Client: A phenylalanine stands out on one helix of my target, a STAS/SEC14 domain-containing protein from Cytophagales.

The target sequence is: MPIPIVESQYTSMYYDEEKKLFEQFWYAESKLMTEEDYKQVHLSWVKKLIKHRYNIRRALLDNLHNFFEMSSELQQWHDQHIHQLVVQNLPDGLNLKVAIVASEDFLTQIGIEHTFLKNQQLNSNTYYFTDIREARDWIMKQQV

The starting binder is: RRRRRRRRELEEEMRRLHREYMRQRIRIREEARREGGEEAEAEAEEQLDQLREDFGEIGLAIRERMR

Modelled complex:
């Protein structure tokens, strides 16, 4: 049964121990999100990852309703403060598999892709989909 | 009135750009998967880089016109 890590009006995150699956869902209210809101939500989840030592092997990131367009500076910040810490604090972070449901907002989606490209190892394990059922089917078939 | 119609037209243009981008992205990844191997994946990543650059430039131009 998935447990909540962070819940907010902009995005929510869950961990399923049986599946070793991290899930993140974005909501349309994200268009009103500030960069400070963005940082605080993501730092909160990384802090809990470090405290609880979640055994995450798979990530499903549903960005369909993500309407928050990131600046280049925030993309760099996310890589430095979130992606690097996540990789460092997972049992086998170099093999984390990521399925992303693409944002329906084109410029938001480009920012997401640029953020993942900053970490070549993570990017090589990241795949994009237009449908959450396809993304979930794919991520659950990955050997971890 | 005219400003709102122009904005809606630009928003629709952006949605069409996004749909075409995702269609091409999926096609590139499917072709790489069908061919298989590290060489096919490297070629796909190069094609995706070019696709992002080309479509991103168009998308930024559209957003500038919506300003």
């Amino acid at each position: 049964m998935p447990i909540p890590i962070v819940e907010s009006q902009y995005t929510s995150m869950y961990y399923d121990e049986e599946k070793k699956l991290f899930e993140q869902f974005w909501y349309a209210e994200s268009k009103l999100m500030t960069e400070e809101d963005y940082k605080q939500v993501h730092l909160s989840w990384v802090k809990k990852l470090i405290k609880h030592r979640y055994n995450i092997r798979r990530a499903l990131l549903d960005n369909l309703h993500n309407f928050f367009e990131m600046s280049s500076e925030l993309q760099q910040w996310h890589d430095q403060h979130i992606h690097q810490l996540v990789v460092q604090n997972l049992p086998d972070g170099l093999n984390l598999k990521v399925a992303i449901v693409a944002s329906e907002d084109f410029l938001t989606q480009i920012g997401i892709e640029h953020t993942f490209l900053k970490n070549q190892q993570l990017n090589s394990n990241t795949y994009y989909f237009t449908d959450i059922r396809e993304a979930r089917d794919w991520i659950m078939k990955q050997q971890v | 009135r005219r400003r709102r119609r122009r904005r809606r037209e630009l928003e629709e243009e952006m949605r069409r750009l996004h749909r075409e981008y995702m269609r091409q992205r999926i096609r590139i990844r499917e072709e790489a998967r069908r061919e298989g191997g590290e060489e096919a994946e490297a070629e796909a990543e190069e094609q995706l880089d070019q696709l992002r650059e080309d479509f991103g430039e168009i998308g930024l131009a559209i957003r500038e016109r919506m300003r």

Consultant: That is the target's Phe106. Your binder has two helices and, at the outset, no reliable placement on the target. Every structure and binding effect I describe is computed, not measured. Each round mutates the best binder so far, which I call the reference.

Client: What does Y21V do in the first helix?

Consultant: Tyr21 has no known partner, since the binder is unplaced. The mutation is predicted to weaken binding. The valine variant is unplaced too, so contacts cannot explain why.

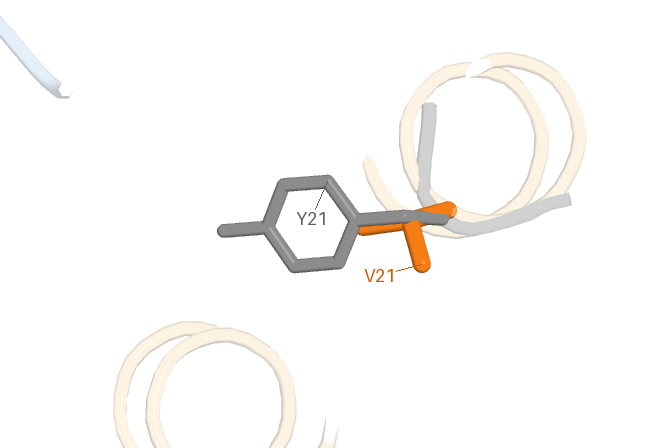
Y21V, with the old binder laid onto the new pose: old side chains are gray, new ones orange and target residues blue, though none is close enough to draw here. Each close-up shows one of several predicted models, with close polar atoms joined by dashes; the description keeps to bonds found in a majority of the models.

Client: And R29Y+R52S+F55K+R63L?

Consultant: These span both helices, and none has an assigned contact. Together they are predicted to be damaging. The pose stays uncertain, and no single mutation can be blamed.

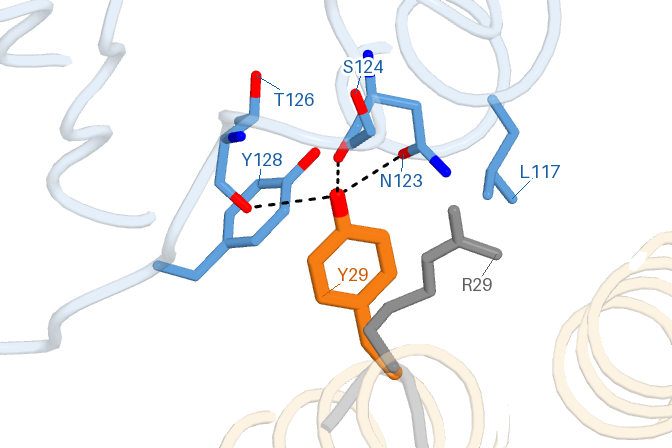
R29Y, with the old binder laid onto the new pose, near target Leu117, Asn123, Ser124, Thr126 and Tyr128.

Client: What about G59E in the second helix?

Consultant: Gly59 also lacks a known partner. Adding an acidic side chain is predicted to weaken binding, with no dependable pose to supply a reason.

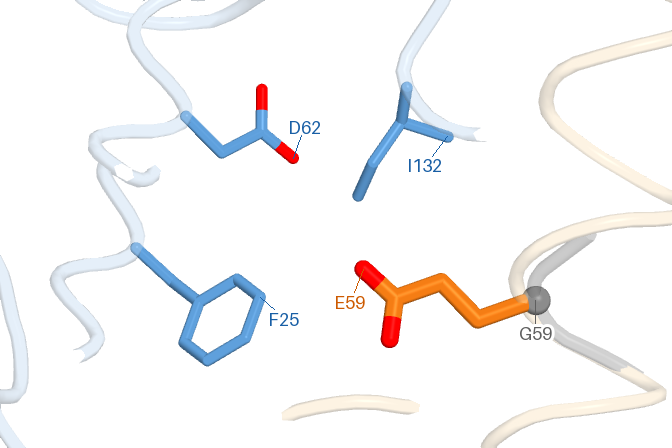
G59E, with the old binder laid onto the new pose, near target Phe25, Asp62 and Ile132.

Client: Does R29K matter?

Consultant: Arg29, in the first helix, has no established contact, and the swap is predicted to be tolerated. Lysine keeps the charge and finds no lasting partner. The starting binder remains the reference.

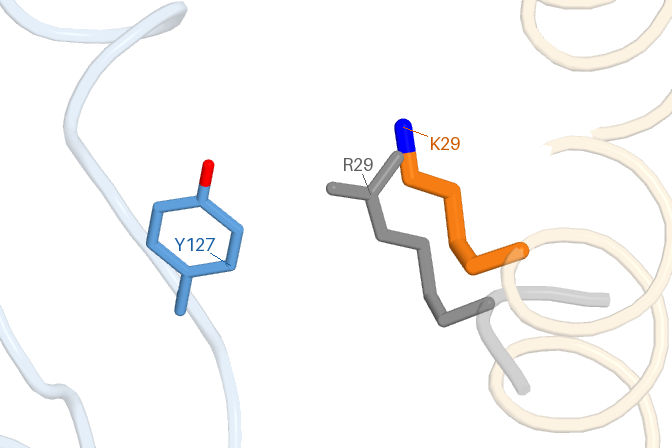
R29K near target Tyr127.

Client: How about L17I?

Consultant: Leu17, on the same helix, has no known partner either. Predicted binding is about unchanged. Isoleucine is similarly hydrophobic, and the binder remains unplaced.

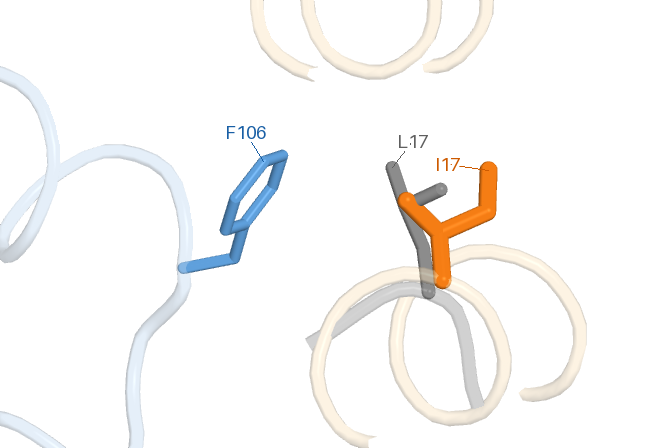
L17I near target Phe106.

Client: And next door, H18N?

Consultant: His18 has no assignable contacts. This mutation is predicted to strengthen binding greatly, and it becomes the reference. The binder now has a defined pose, with Asn18 hydrogen-bonding to the backbone of target Ser103 and Glu104 and resting against Glu104 and Phe106. A short amide probably fits this loop, just ahead of a target helix, better than a histidine ring.

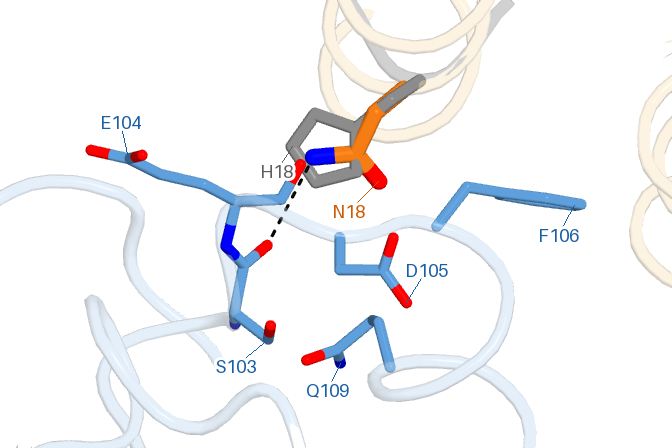
H18N beside target Ser103, Glu104, Asp105, Phe106 and Gln109.

Client: What happens with R52Y?

Consultant: Arg52, in the second helix, lies against target Ile110 and forms a salt bridge with Glu113. Tyrosine is predicted to be very damaging. The pose becomes uncertain again, plausibly because a neutral ring cannot replace the charge pairing.

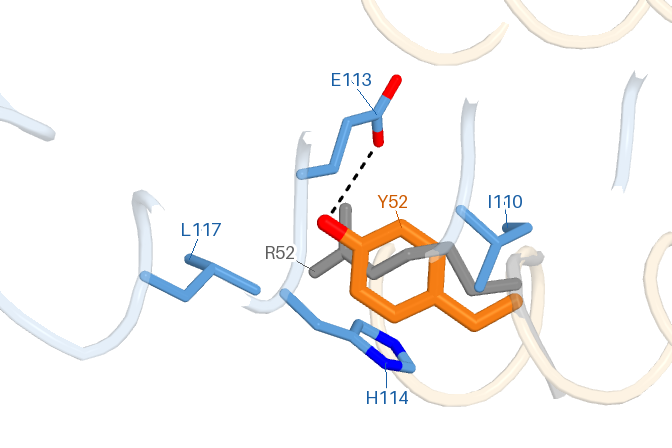
R52Y with target Ile110, Glu113, His114 and Leu117.

Client: And R63W, further along that helix?

Consultant: Arg63 pairs with target Glu69 and leans on Leu107. Predicted binding weakens sharply, and the binder loses its defined placement. Tryptophan could cover a leucine, but it offers the glutamate no positive charge and may be too bulky.

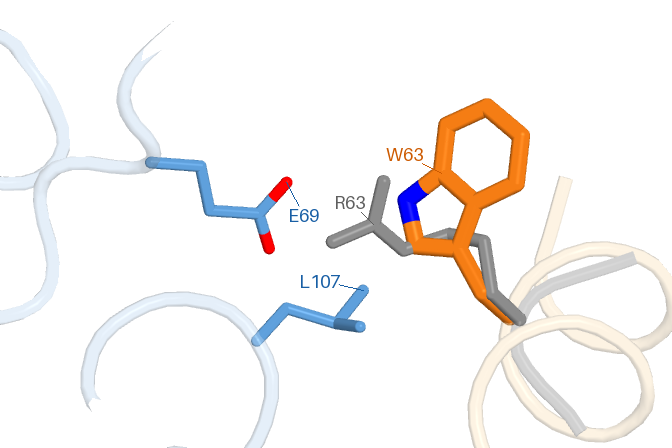
R63W with target Glu69 and Leu107.

Client: What does N18F do?

Consultant: Asn18 holds the backbone of target Ser103 and Glu104 and touches Phe106. Replacing it is predicted to weaken binding severely, and no trustworthy pose remains. Phenylalanine's side chain cannot make those hydrogen bonds. Since histidine also fares poorly, the position seems to need something both small and polar.

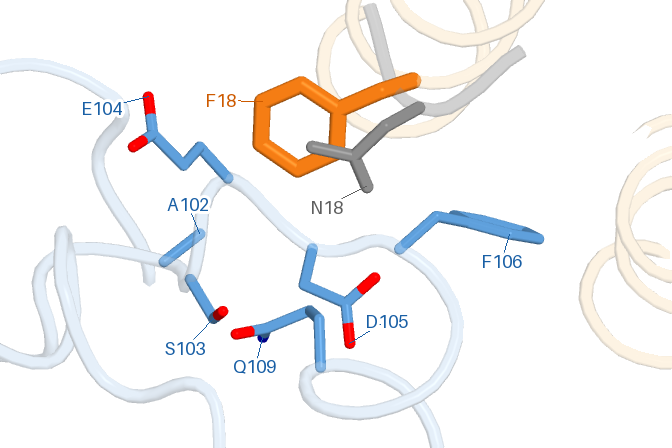
N18F among target Ala102, Ser103, Glu104, Asp105, Phe106 and Gln109.

Client: How does R15A fare, a turn earlier?

Consultant: Arg15 only grazes target Glu104. The mutation is predicted to be damaging. Alanine still grazes that residue, but the binder's Asn18 loses its hydrogen bond to the Glu104 backbone. Arginine may help steady this acidic loop through its charge.

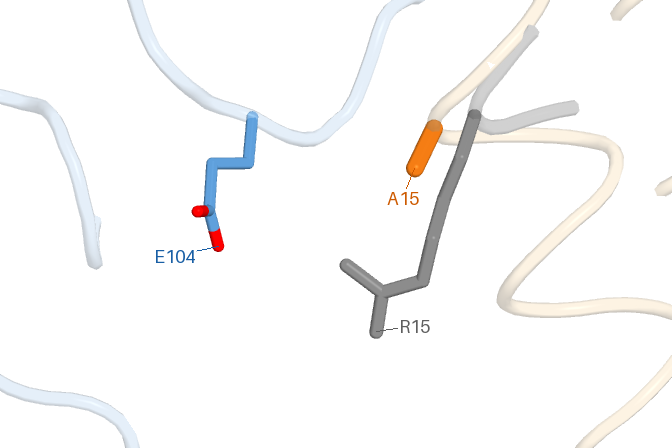
R15A near target Glu104.

Client: What about R29Q?

Consultant: Arg29 has no persistent contact in the reference. Glutamine is predicted to be highly advantageous and is carried forward. It sits against target Tyr127 and hydrogen-bonds to the backbone of Tyr128. The binder's Ile26 also gains contact with target Phe129, and its Arg33 with Tyr127. The amide probably has the reach and bonding groups to engage this strand, which neither arginine nor lysine manages.

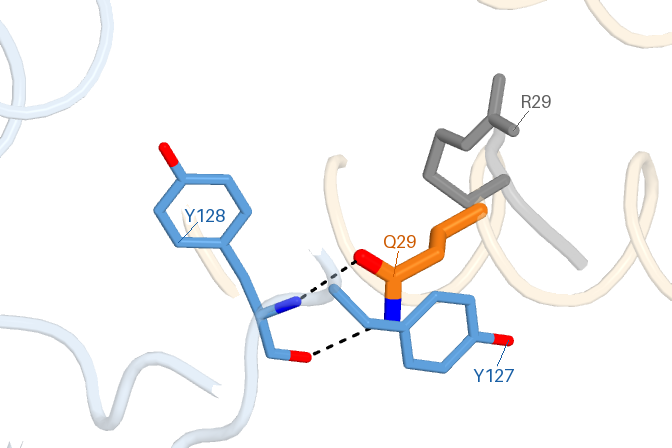
R29Q beside target Tyr127 and Tyr128.

Client: And Q29A?

Consultant: Gln29 has those contacts with target Tyr127 and Tyr128, and trimming it is predicted to weaken binding. Alanine keeps neither, and the binder's Ile26 slips off target Phe129. That suggests glutamine contributes something of its own, beyond removing arginine.

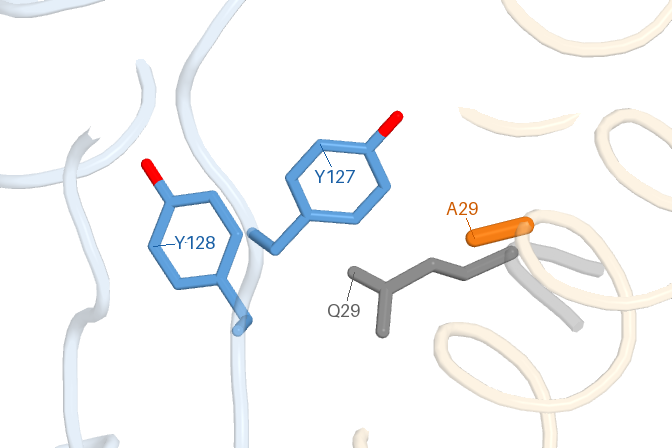
Q29A near target Tyr127 and Tyr128.

Client: What comes of E30Q+R33M+F55S+G56L?

Consultant: In the first helix, Glu30 has no regular partner, while Arg33 touches and hydrogen-bonds to target Tyr127. In the second, Phe55 rests on target Phe106 and Gly56 just brushes it. The set is predicted to be advantageous and becomes the reference.

Gln30 stays free, Met33 keeps the Tyr127 contact without the hydrogen bond, Ser55 still meets Phe106, and Leu56 reaches target Ile110. Leucine may add hydrophobic cover and stiffen the helix relative to glycine, but no mutation can be credited separately.

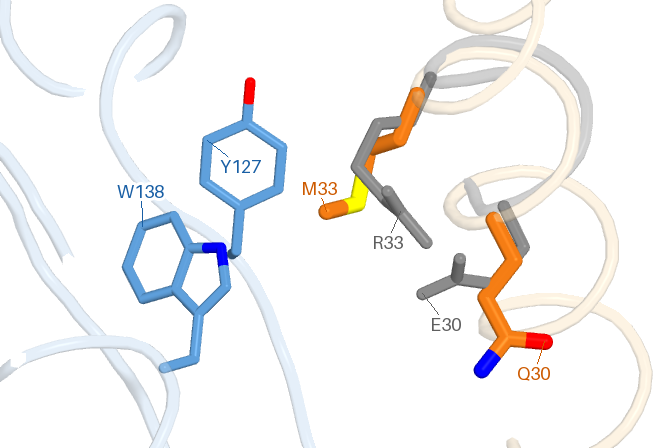
R33M and E30Q with target Tyr127 and Trp138.

Client: And L17F+E41K+R52L+R63Y?

Consultant: Leu17 touches target Phe106, and Glu41 has no stable contact. Arg52 and Arg63 form salt bridges with target Glu113 and Glu69 while lying against Ile110 and Leu107. This combination is predicted to be strongly damaging.

Phe17, Leu52 and Tyr63 keep the hydrophobic contacts, and Lys41 touches target Ser124 and bonds to its backbone. The binder's Ile26 gains target Tyr128, while its Met22 loses Thr130. Both salt bridges disappear, which is a likely cause, although this round cannot isolate it.

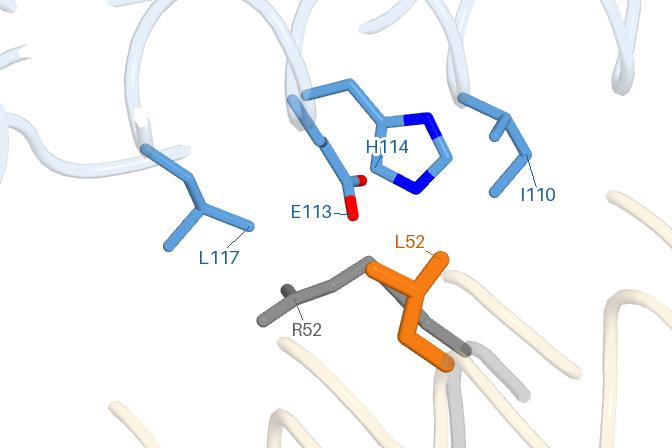
R52L with target Ile110, Glu113, His114 and Leu117.

Client: What about R6E, near the binder's N-terminus?

Consultant: Arg6 does not engage the target. Reversing its charge is predicted to be tolerated. Glutamate makes no lasting contact either, presumably being too far away, and the reference stays.

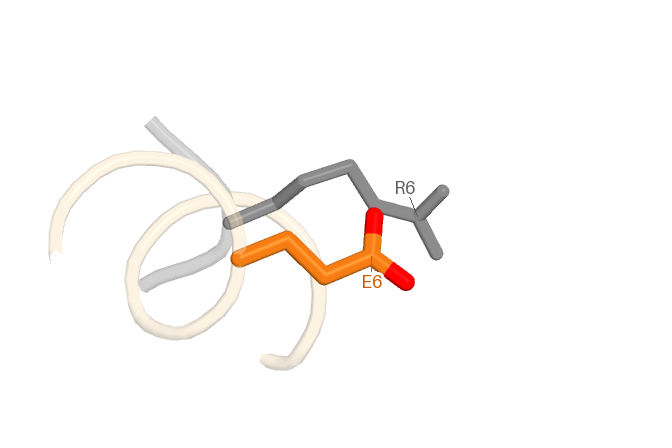
R6E, with no target residue close enough to draw.

Client: What does R52Y do in the present reference?

Consultant: Arg52 still touches target Ile110 and pairs with Glu113. Tyrosine is predicted to weaken binding, though less drastically than before. This time the pose holds: Tyr52 meets Ile110 and His114, hydrogen-bonding to the histidine. The binder's Ile26 trades target Thr130 for Tyr128, and its Leu56 loses Ile110. The new contacts apparently do not repay the lost salt bridge and shifted packing.

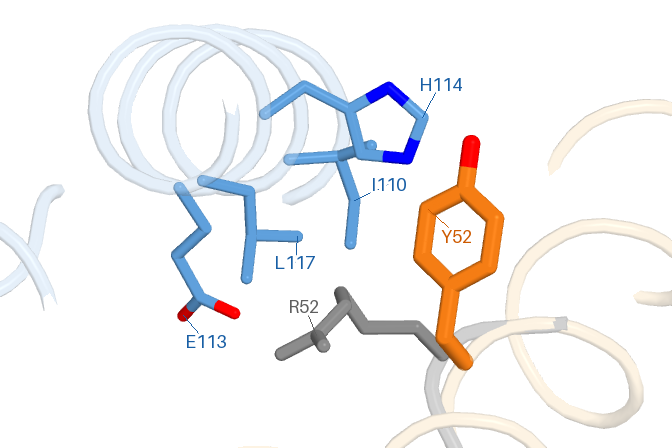
R52Y beside target Ile110, Glu113, His114 and Leu117.

Client: And R67Q?

Consultant: Arg67, at the binder's tail, has no consistent partner. The predicted effect is neutral. Glutamine is equally unengaged, and it is not adopted.

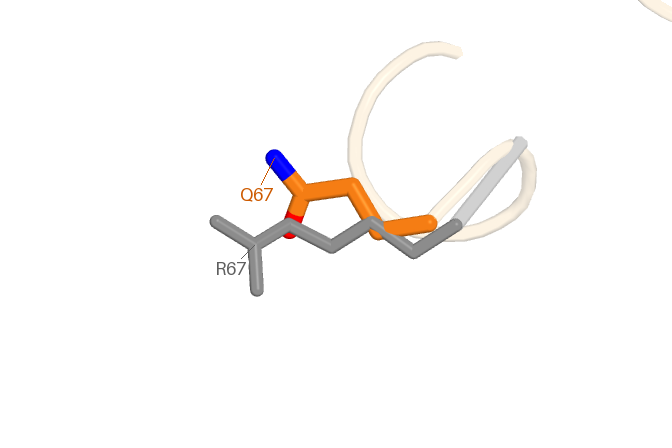
R67Q, with no target residue near enough to show.

Client: How about D49N?

Consultant: Asp49, in the second helix, makes no sustained contact. Asparagine is predicted to be tolerated. It only skims target Leu117, probably too lightly to matter, so the reference is unchanged.

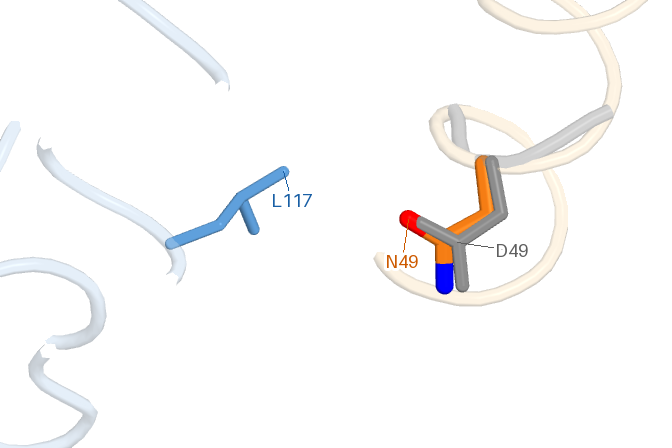
D49N near target Leu117.

Client: What happens with Y21F+M22R+Q29E+R52W?

Consultant: Tyr21 lies across target Phe106, Ile110 and Glu113, hydrogen-bonding to the glutamate. Met22 touches target Ala102, Gln109 and Thr130. Gln29 holds the strand at Tyr127 and Tyr128, and Arg52 meets Ile110 and pairs with Glu113.

A large loss of binding is predicted, and the pose is no longer dependable. The set removes the hydroxyl and charge that serve Glu113, puts a charge in methionine's place and swaps an amide for an acid. Any of these could contribute.

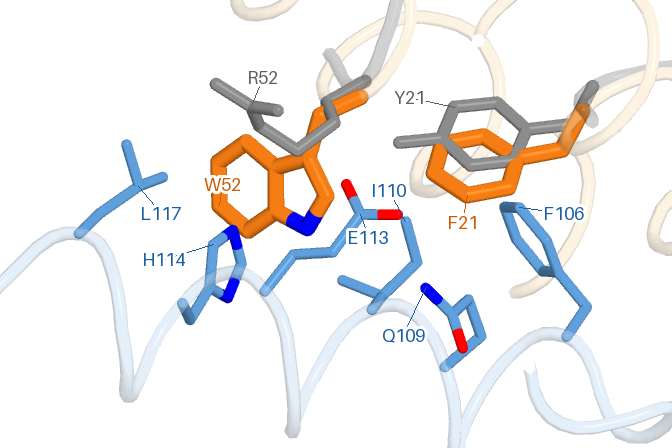
R52W and Y21F, with the variant laid onto the earlier design's pose, near target Phe106, Gln109, Ile110, Glu113, His114 and Leu117.

Client: Which design comes out best overall?

Consultant: The one carrying H18N+R29Q+E30Q+R33M+F55S+G56L. It is predicted to bind far better than the start, with a confidently modelled interface.

Its sequence is: RRRRRRRRELEEEMRRLNREYMRQRIRIQQEAMREGGEEAEAEAEEQLDQLREDSLEIGLAIRERMR

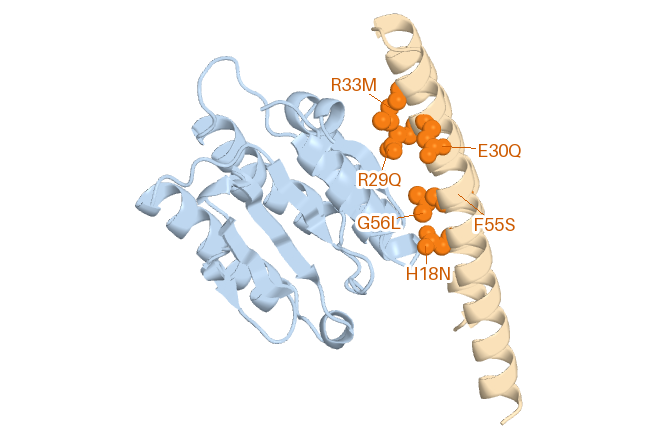
The final complex, with the target pale blue, the binder pale orange and side chains that differ from the start as orange spheres.

Client: So what does this target want from a binder?

Consultant: The predictions favor amides that reach the target's backbone: asparagine at binder position 18 for the Ser103 and Glu104 loop, and glutamine at 29 for the strand at Tyr128. These have the clearest support from single mutations.

They also favor arginines at 52 and 63, each pairing with a target glutamate, Glu113 or Glu69, while lying against a hydrophobic neighbor. The binder's Tyr21 and Arg25 engage Glu113 too, and Arg15 is worth keeping near target Glu104.

Around these, the model favors largely nonpolar cover. The binder's Met14, Leu17 and Tyr21, with Ser55, surround target Phe106, and its Leu56 meets Ile110. Its Met22, Ile26 and Met33 follow the target surface from Ala102 and Thr130 to Phe129 and Tyr127. Most of these contacts are not tested individually.

Binder positions 6, 49 and 67 appear tolerant of the changes tried. The predictions argue against rings at 18, alanine at 15, alanine or a long basic side chain at 29, and trading the arginine at 52 or 63 for an aromatic residue.